The target was an acyl carrier protein from Bacillales.

Target sequence: MAYKIFKEGDWMNIEDIESKLREIMSKTVELEVSIYNVEKEKNLFSIGMDSMDCIKVIVAIENEFQIEFDDGDIVEHFESLQSISKYVVTKKNI

Starting binder sequence: QKKEEEEKINARLIRLVVIIALREISMRKKILKDNGMLSPKKEEEFDEEEKEALNDIIEEFGIDPEDQEDFYKNMKEAKKIIEEAFEKKQ

Computed backbone of the complex, before any changes:
Amino acid sequence: MAYKIFKEGDWMNIEDIESKLREIMSKTVELEVSIYNVEKEKNLFSIGMDSMDCIKVIVAIENEFQIEFDDGDIVEHFESLQSISKYVVTKKNI
Amino acid sequence: QKKEEEEKINARLIRLVVIIALREISMRKKILKDNGMLSPKKEEEFDEEEKEALNDIIEEFGIDPEDQEDFYKNMKEAKKIIEEAFEKKQ
Repeated sequence: MAYKIFKEGDWMNIEDIESKLREIMSKTVELEVSIYNVEKEKNLFSIGMDSMDCIKVIVAIENEFQIEFDDGDIVEHFESLQSISKYVVTKKNI
Repeated sequence: QKKEEEEKINARLIRLVVIIALREISMRKKILKDNGMLSPKKEEEFDEEEKEALNDIIEEFGIDPEDQEDFYKNMKEAKKIIEEAFEKKQ
């Protein structure tokens, strides 16, 4: 059950953020599998995302959502579409 | 204006490159430690690899000698944060 917490134009739910993340990654990195077919819990490093890809994606996420990953947060949260989406929600909504 | 924005982008990029490199090294070190294979000699090899990675970054981004002391200080802090994050995952 998705809990909607948005005013028009300012808020995004986690599903919208996940969809945007897939769009960002499809434009930023080339993976052997389509990011649109990757399960949200799947570890992105297990499907071929390397260090340079990770850097490009982080920069793109920061620019798109106007956030900044703290150093420890990269270690703890940059693993899957789901973990990144939850992190972005936390940074944007509160 | 453009110069100031470009400097912020470069500084952020440098930090990300360092964080990702240190995370990769720390992950490999943790794997060996968890399997009982982290000897003092292997630890020294990881320390040397870290130094080489940081020197490569300094060279690639052209970090001036007057900024290098602050660079190493910030990277030591970042390394501590990364290692603490891996310890909490146990």

All structures and binding effects described here were predicted by evaluating modelled interfaces, and none was measured.

The first variant made the swaps I20S and F86W in the binder and was predicted to bind far worse. I20, on helix 1, had rested against the target's S51 and I55, and F86, on helix 3, against its V75. The variant could not be placed reliably on the target. Serine may have offered too little nonpolar surface, or tryptophan too much bulk. The starting design remained the baseline.

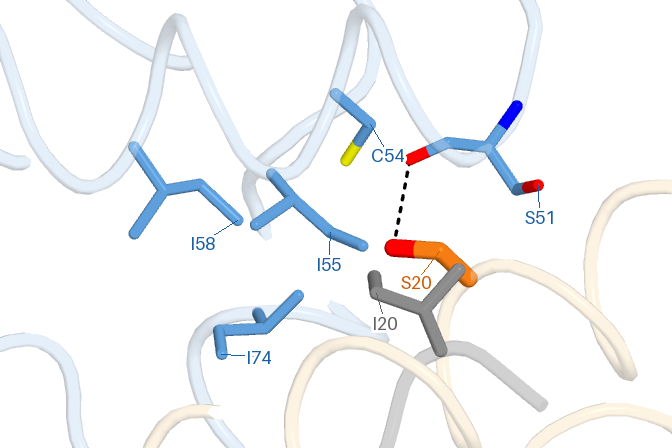
Binder swap I20S beside target S51, C54, I55, I58 and I74, with the old side chain gray, the new one orange and target residues blue. The close-ups each come from a single predicted structure, whose polar contacts are dashed; a bond that most other predictions lack is treated as absent in the text.

R12N with R15L, both on helix 1, was strongly disfavored by the calculation. R12 had formed salt bridges with target E62 and E68 and a hydrogen bond to the backbone of F69, while R15 had paired with target D71. No dependable binding mode emerged, plausibly because two neutral, shorter side chains could not complement these acidic residues. Both arginines stayed.

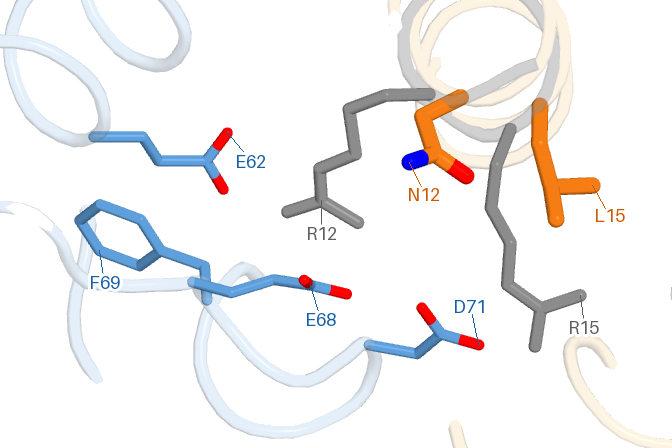
R12N and R15L, overlaid on the earlier design's pose, near target E62, E68, F69 and D71.

I81M, on helix 3, was predicted to bind better. Isoleucine had touched only target D71, whereas methionine also reached V75, suggesting that a longer, flexible nonpolar chain suited this spot. Nearby packing shifted too: the binder's L16 traded target I58 for I74, while its I19 and A85 lost their packing on I74 and V75, respectively. This variant became the baseline.

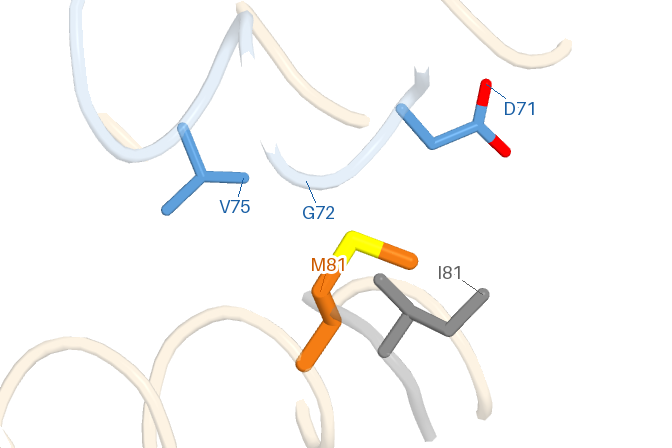
I81M with target D71, G72 and V75.

The pair R12M and F61N was predicted to be severely damaging and was set aside. Methionine kept much of the length of R12 but lacked the charged tip that had engaged target E62, E68 and F69. On helix 2, asparagine replaced a ring that had lain against target M52. Either loss could explain why the model found no convincing arrangement of the two proteins.

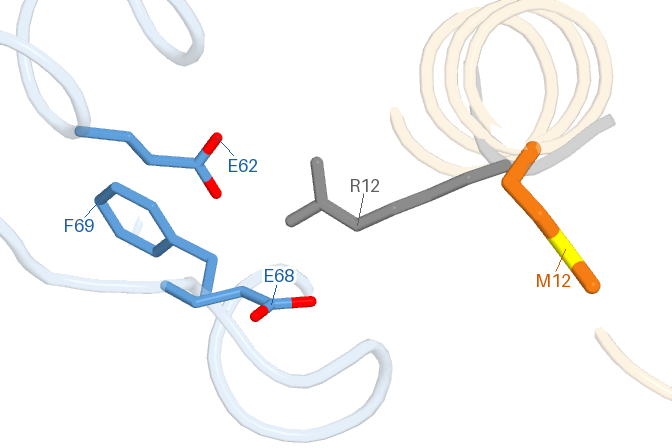
R12M, superimposed on the earlier design's pose, near target E62, E68 and F69.

A variant carrying L16K and E24R, both on helix 1, was predicted to bind much more weakly and was dropped. L16 had packed against target I55 and I74, and E24 against target F45. The new complex was too uncertain to interpret. Placing a charged lysine between two isoleucines was a likely cost, although the charge reversal at position 24 could also have contributed.

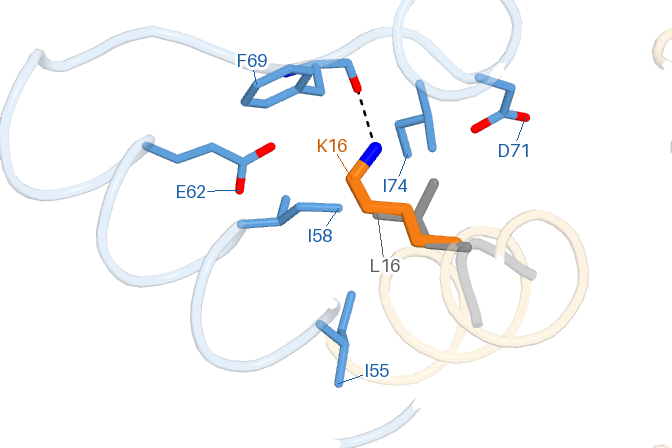
L16K among target I55, I58, E62, F69, D71 and I74.

R12H together with L16V was heavily disfavored, leaving the baseline unchanged. Histidine is shorter than arginine and mostly neutral, so it probably could not maintain the salt bridges to target E62 and E68. Valine stayed nonpolar but may have fallen short of target I55 and I74, which leucine had reached. No trustworthy pose was available to test either explanation.

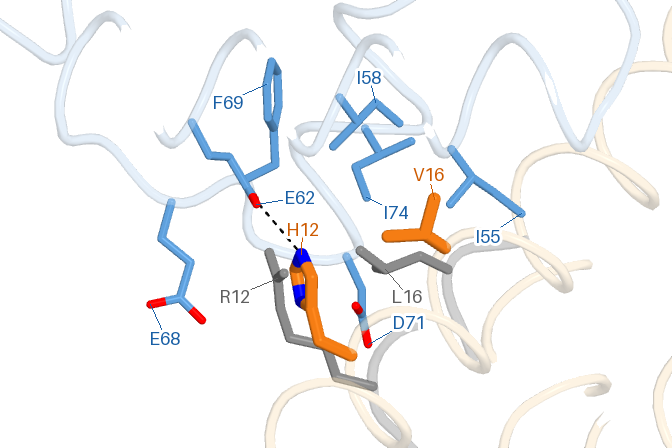
R12H and L16V with target I55, I58, E62, E68, F69, D71 and I74.

M81L and F86M were predicted to be tolerated, with about the same result as the baseline. Leucine preserved methionine's contacts with target D71 and V75 and added G72, so either side chain seemed able to cover that surface. Binder position 86 had no lasting target contact in this baseline or in the variant. With no clear gain, neither swap was carried forward.

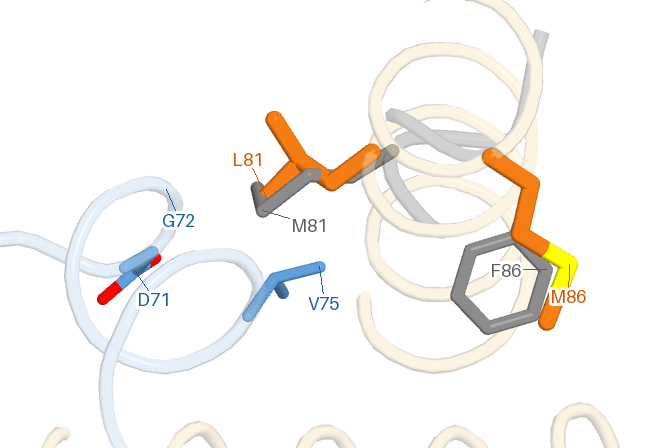
M81L and F86M with target D71, G72 and V75.

Combining I19Y and F61R gave a variant predicted to bind far worse. The binder's I19 had sat against target D71, and its F61 against target M52. Tyrosine may have crowded the face of helix 1, and arginine put a charge where a nonpolar ring had been. The model could not settle on a pose, and both swaps were discarded.

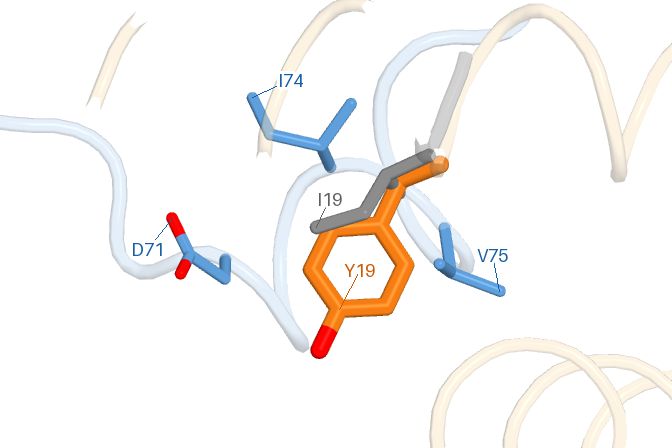
I19Y near target D71, I74 and V75.

R23M with A85E was favored by the calculation. On helix 1, R23 had packed on target V75, hydrogen-bonded to its backbone and formed a salt bridge with E79. Methionine gave up the polar interactions but lay against target F45, I74 and V75, a hydrophobic patch that plausibly preferred an uncharged partner. On helix 3, A85 had only grazed target V75 and E76; glutamate packed against both, despite bringing its charge near that of E76. The contribution of each swap was unresolved, and both entered the baseline.

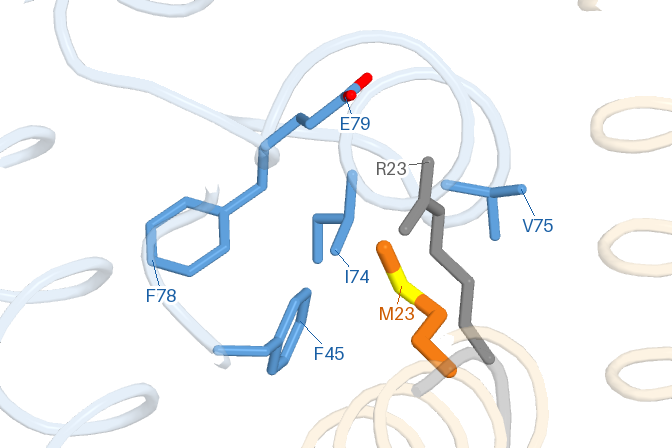
R23M with target F45, I74, V75, F78 and E79.

E24G and K89R left predicted binding essentially unchanged. Glycine retained only a faint contact with target F45, against which E24 had packed, while arginine kept lysine's salt bridge from helix 3 to target E79. The binder's M27 gained contacts with F45 and E79, perhaps compensating for the missing side chain. The baseline kept E24 and K89.

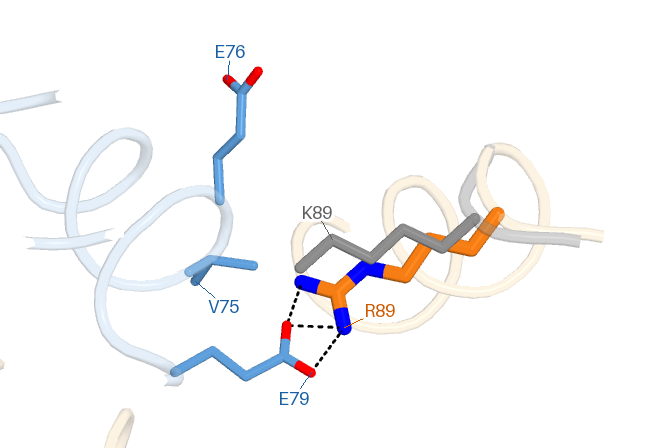
K89R near target V75, E76 and E79.

Q1S with E77R was predicted to be advantageous, and the pair was adopted. Position 1, at the binder's tip, had no persistent target contact before or after. On helix 3, E77 had also lacked one, and arginine only brushed target D71, while the binder's M27 gained packing on target F45. Replacing a negative charge with a positive one near an acidic surface may have helped, but the contacts did not clearly explain the gain.

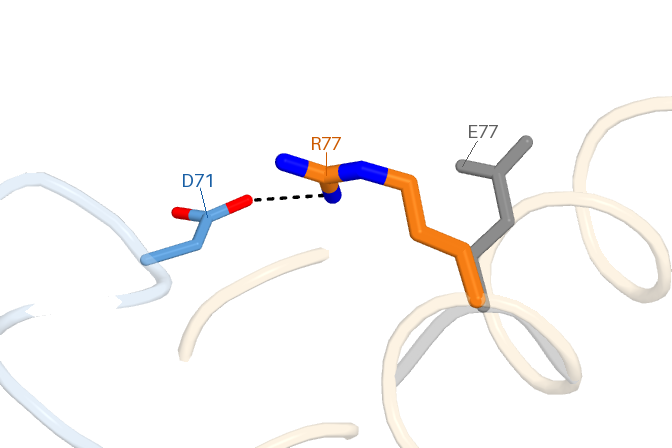
E77R and target D71.

R15K alone was predicted to bind more weakly. Arginine had formed a salt bridge with target D71, which lysine scarcely touched. Binder residues R12, L16 and M27 also lost packing on target E68, I74 and F45, respectively, although L16 picked up I55. Because the charge was conserved, the result suggested that arginine's reach and broad hydrogen-bonding tip mattered here. R15 was retained.

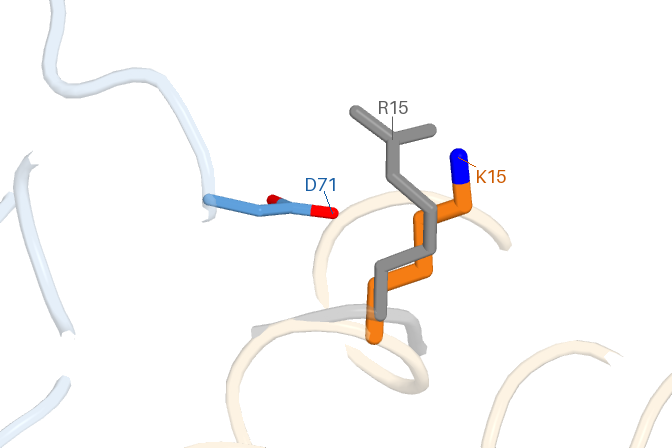
R15K and target D71.

The neighboring swaps I19K and I20N were predicted to be very damaging and were not kept. I19 had packed on target D71, and I20 on target F45, S51, C54 and I58. Lysine might in principle have paired with D71, but no credible complex was obtained. Putting a charge and an amide side by side probably removed too much nonpolar surface from helix 1.

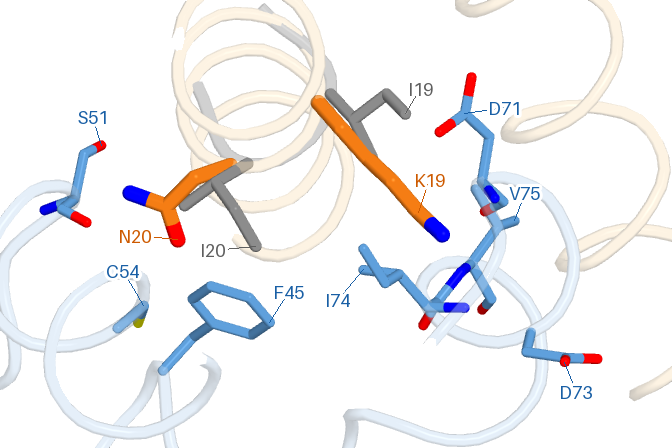
I20N and I19K, laid onto the earlier design's pose, near target F45, S51, C54, D71, I74 and V75.

E59K was neutral in the calculation. Neither glutamate nor lysine at this helix 2 position made a consistent contact with the target, which probably explained why reversing the charge mattered so little. The baseline stood.

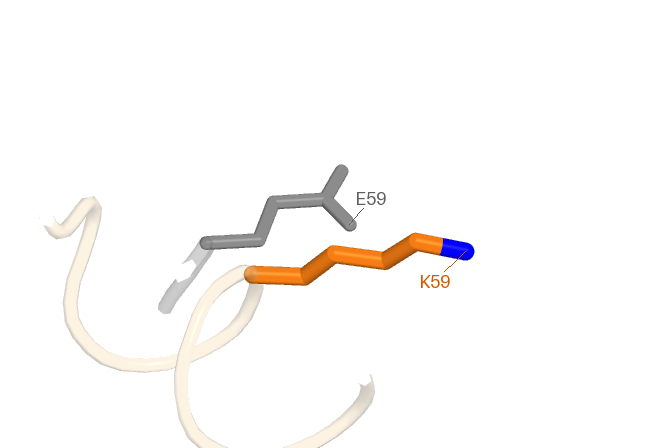
E59K, with no target residue close enough to be drawn.

The triple swap I20T, M27Y and E60K was predicted to bind more tightly and became the baseline. T20 kept isoleucine's contacts with target S51 and C54, lost F45 and I58, and gained I55. Unlike serine and asparagine, threonine retains isoleucine's branching near the backbone and a methyl group, which may have let it fit. Further along helix 1, Y27 preserved methionine's packing on target N43 and F45 and extended it to E79. Position 60, on helix 2, had no steady contact with either side chain. The binder's E24 also gained packing on target D50 and a hydrogen bond to the backbone of S51, although its L16 lost target I74 and its M81 lost V75. No single swap could be credited.

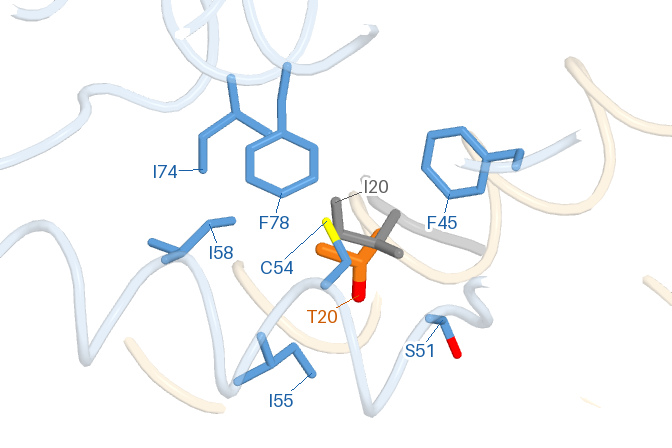
I20T among target F45, S51, C54, I55, I58, I74 and F78.

N55K made no appreciable difference to predicted binding and was not adopted. This helix 2 position formed no stable target contact with either residue. As at position 59, extra positive charge away from the interface seemed to offer little.

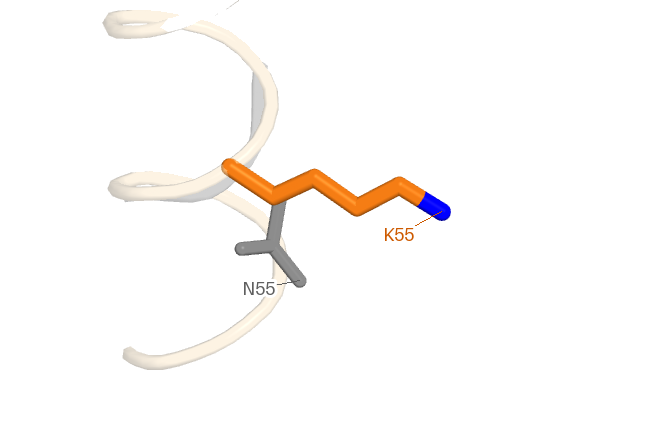
N55K, with no target residue near enough to appear.

E85P was predicted to bind worse. Glutamate had packed against target V75 and E76, and proline held neither contact. Across the interface, the binder's E24 lost its packing on target D50 and its hydrogen bonds to S51, while its Y27 gained target S46. Proline lacks a backbone NH and may have distorted helix 3, outweighing any relief of repulsion from E76. E85 stayed.

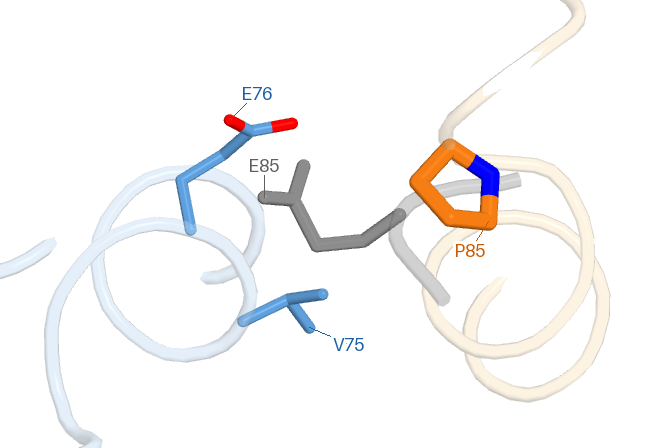
E85P with target V75 and E76.

The best design overall carried Q1S, I20T, R23M, M27Y, E60K, E77R, I81M and A85E. It was predicted to bind far better than the starting design, with a confidently modelled interface.

Final binder sequence: SKKEEEEKINARLIRLVVITALMEISYRKKILKDNGMLSPKKEEEFDEEEKEALNDIIEKFGIDPEDQEDFYKNMKRAKKMIEEEFEKKQ

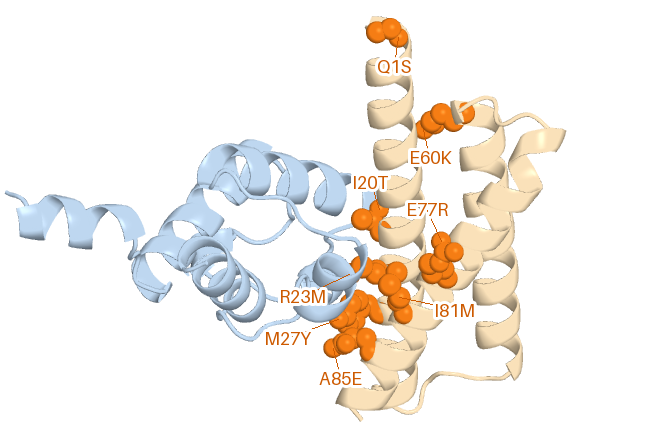
The whole final complex, with the target pale blue, the binder pale orange and side chains that differ from the start as orange spheres.

The predictions favored a binder that covered the target's hydrophobic patch with helix 1 and met the surrounding acidic residues with positive charges. Arginine was preferred at binder position 15, facing target D71, where even lysine fell short. R12, engaging target E62, E68 and F69, also appeared important, though it was only ever replaced alongside another residue. At position 89, lysine or arginine could pair with target E79.

In the center, the favored binder had V17 against target I55, I19 against D71 and V75, a branched residue at 20 against S51, C54 and I55, and methionine at 23 against F45, I74, V75 and F78. Beside these, its E24 hydrogen-bonded to target S51 and its Y27 covered target N43, F45 and E79. On helix 3, methionine or leucine suited position 81, while I82 and E85 lay against target V75.

The calculations argued against proline at binder position 85. Less decisively, since these swaps came in pairs, they disfavored removing R12, charging or shortening L16, placing tyrosine or lysine at 19 or serine or asparagine at 20, and making F61 polar. Adding positive charge at positions 55 or 59, away from the target, brought no predicted benefit.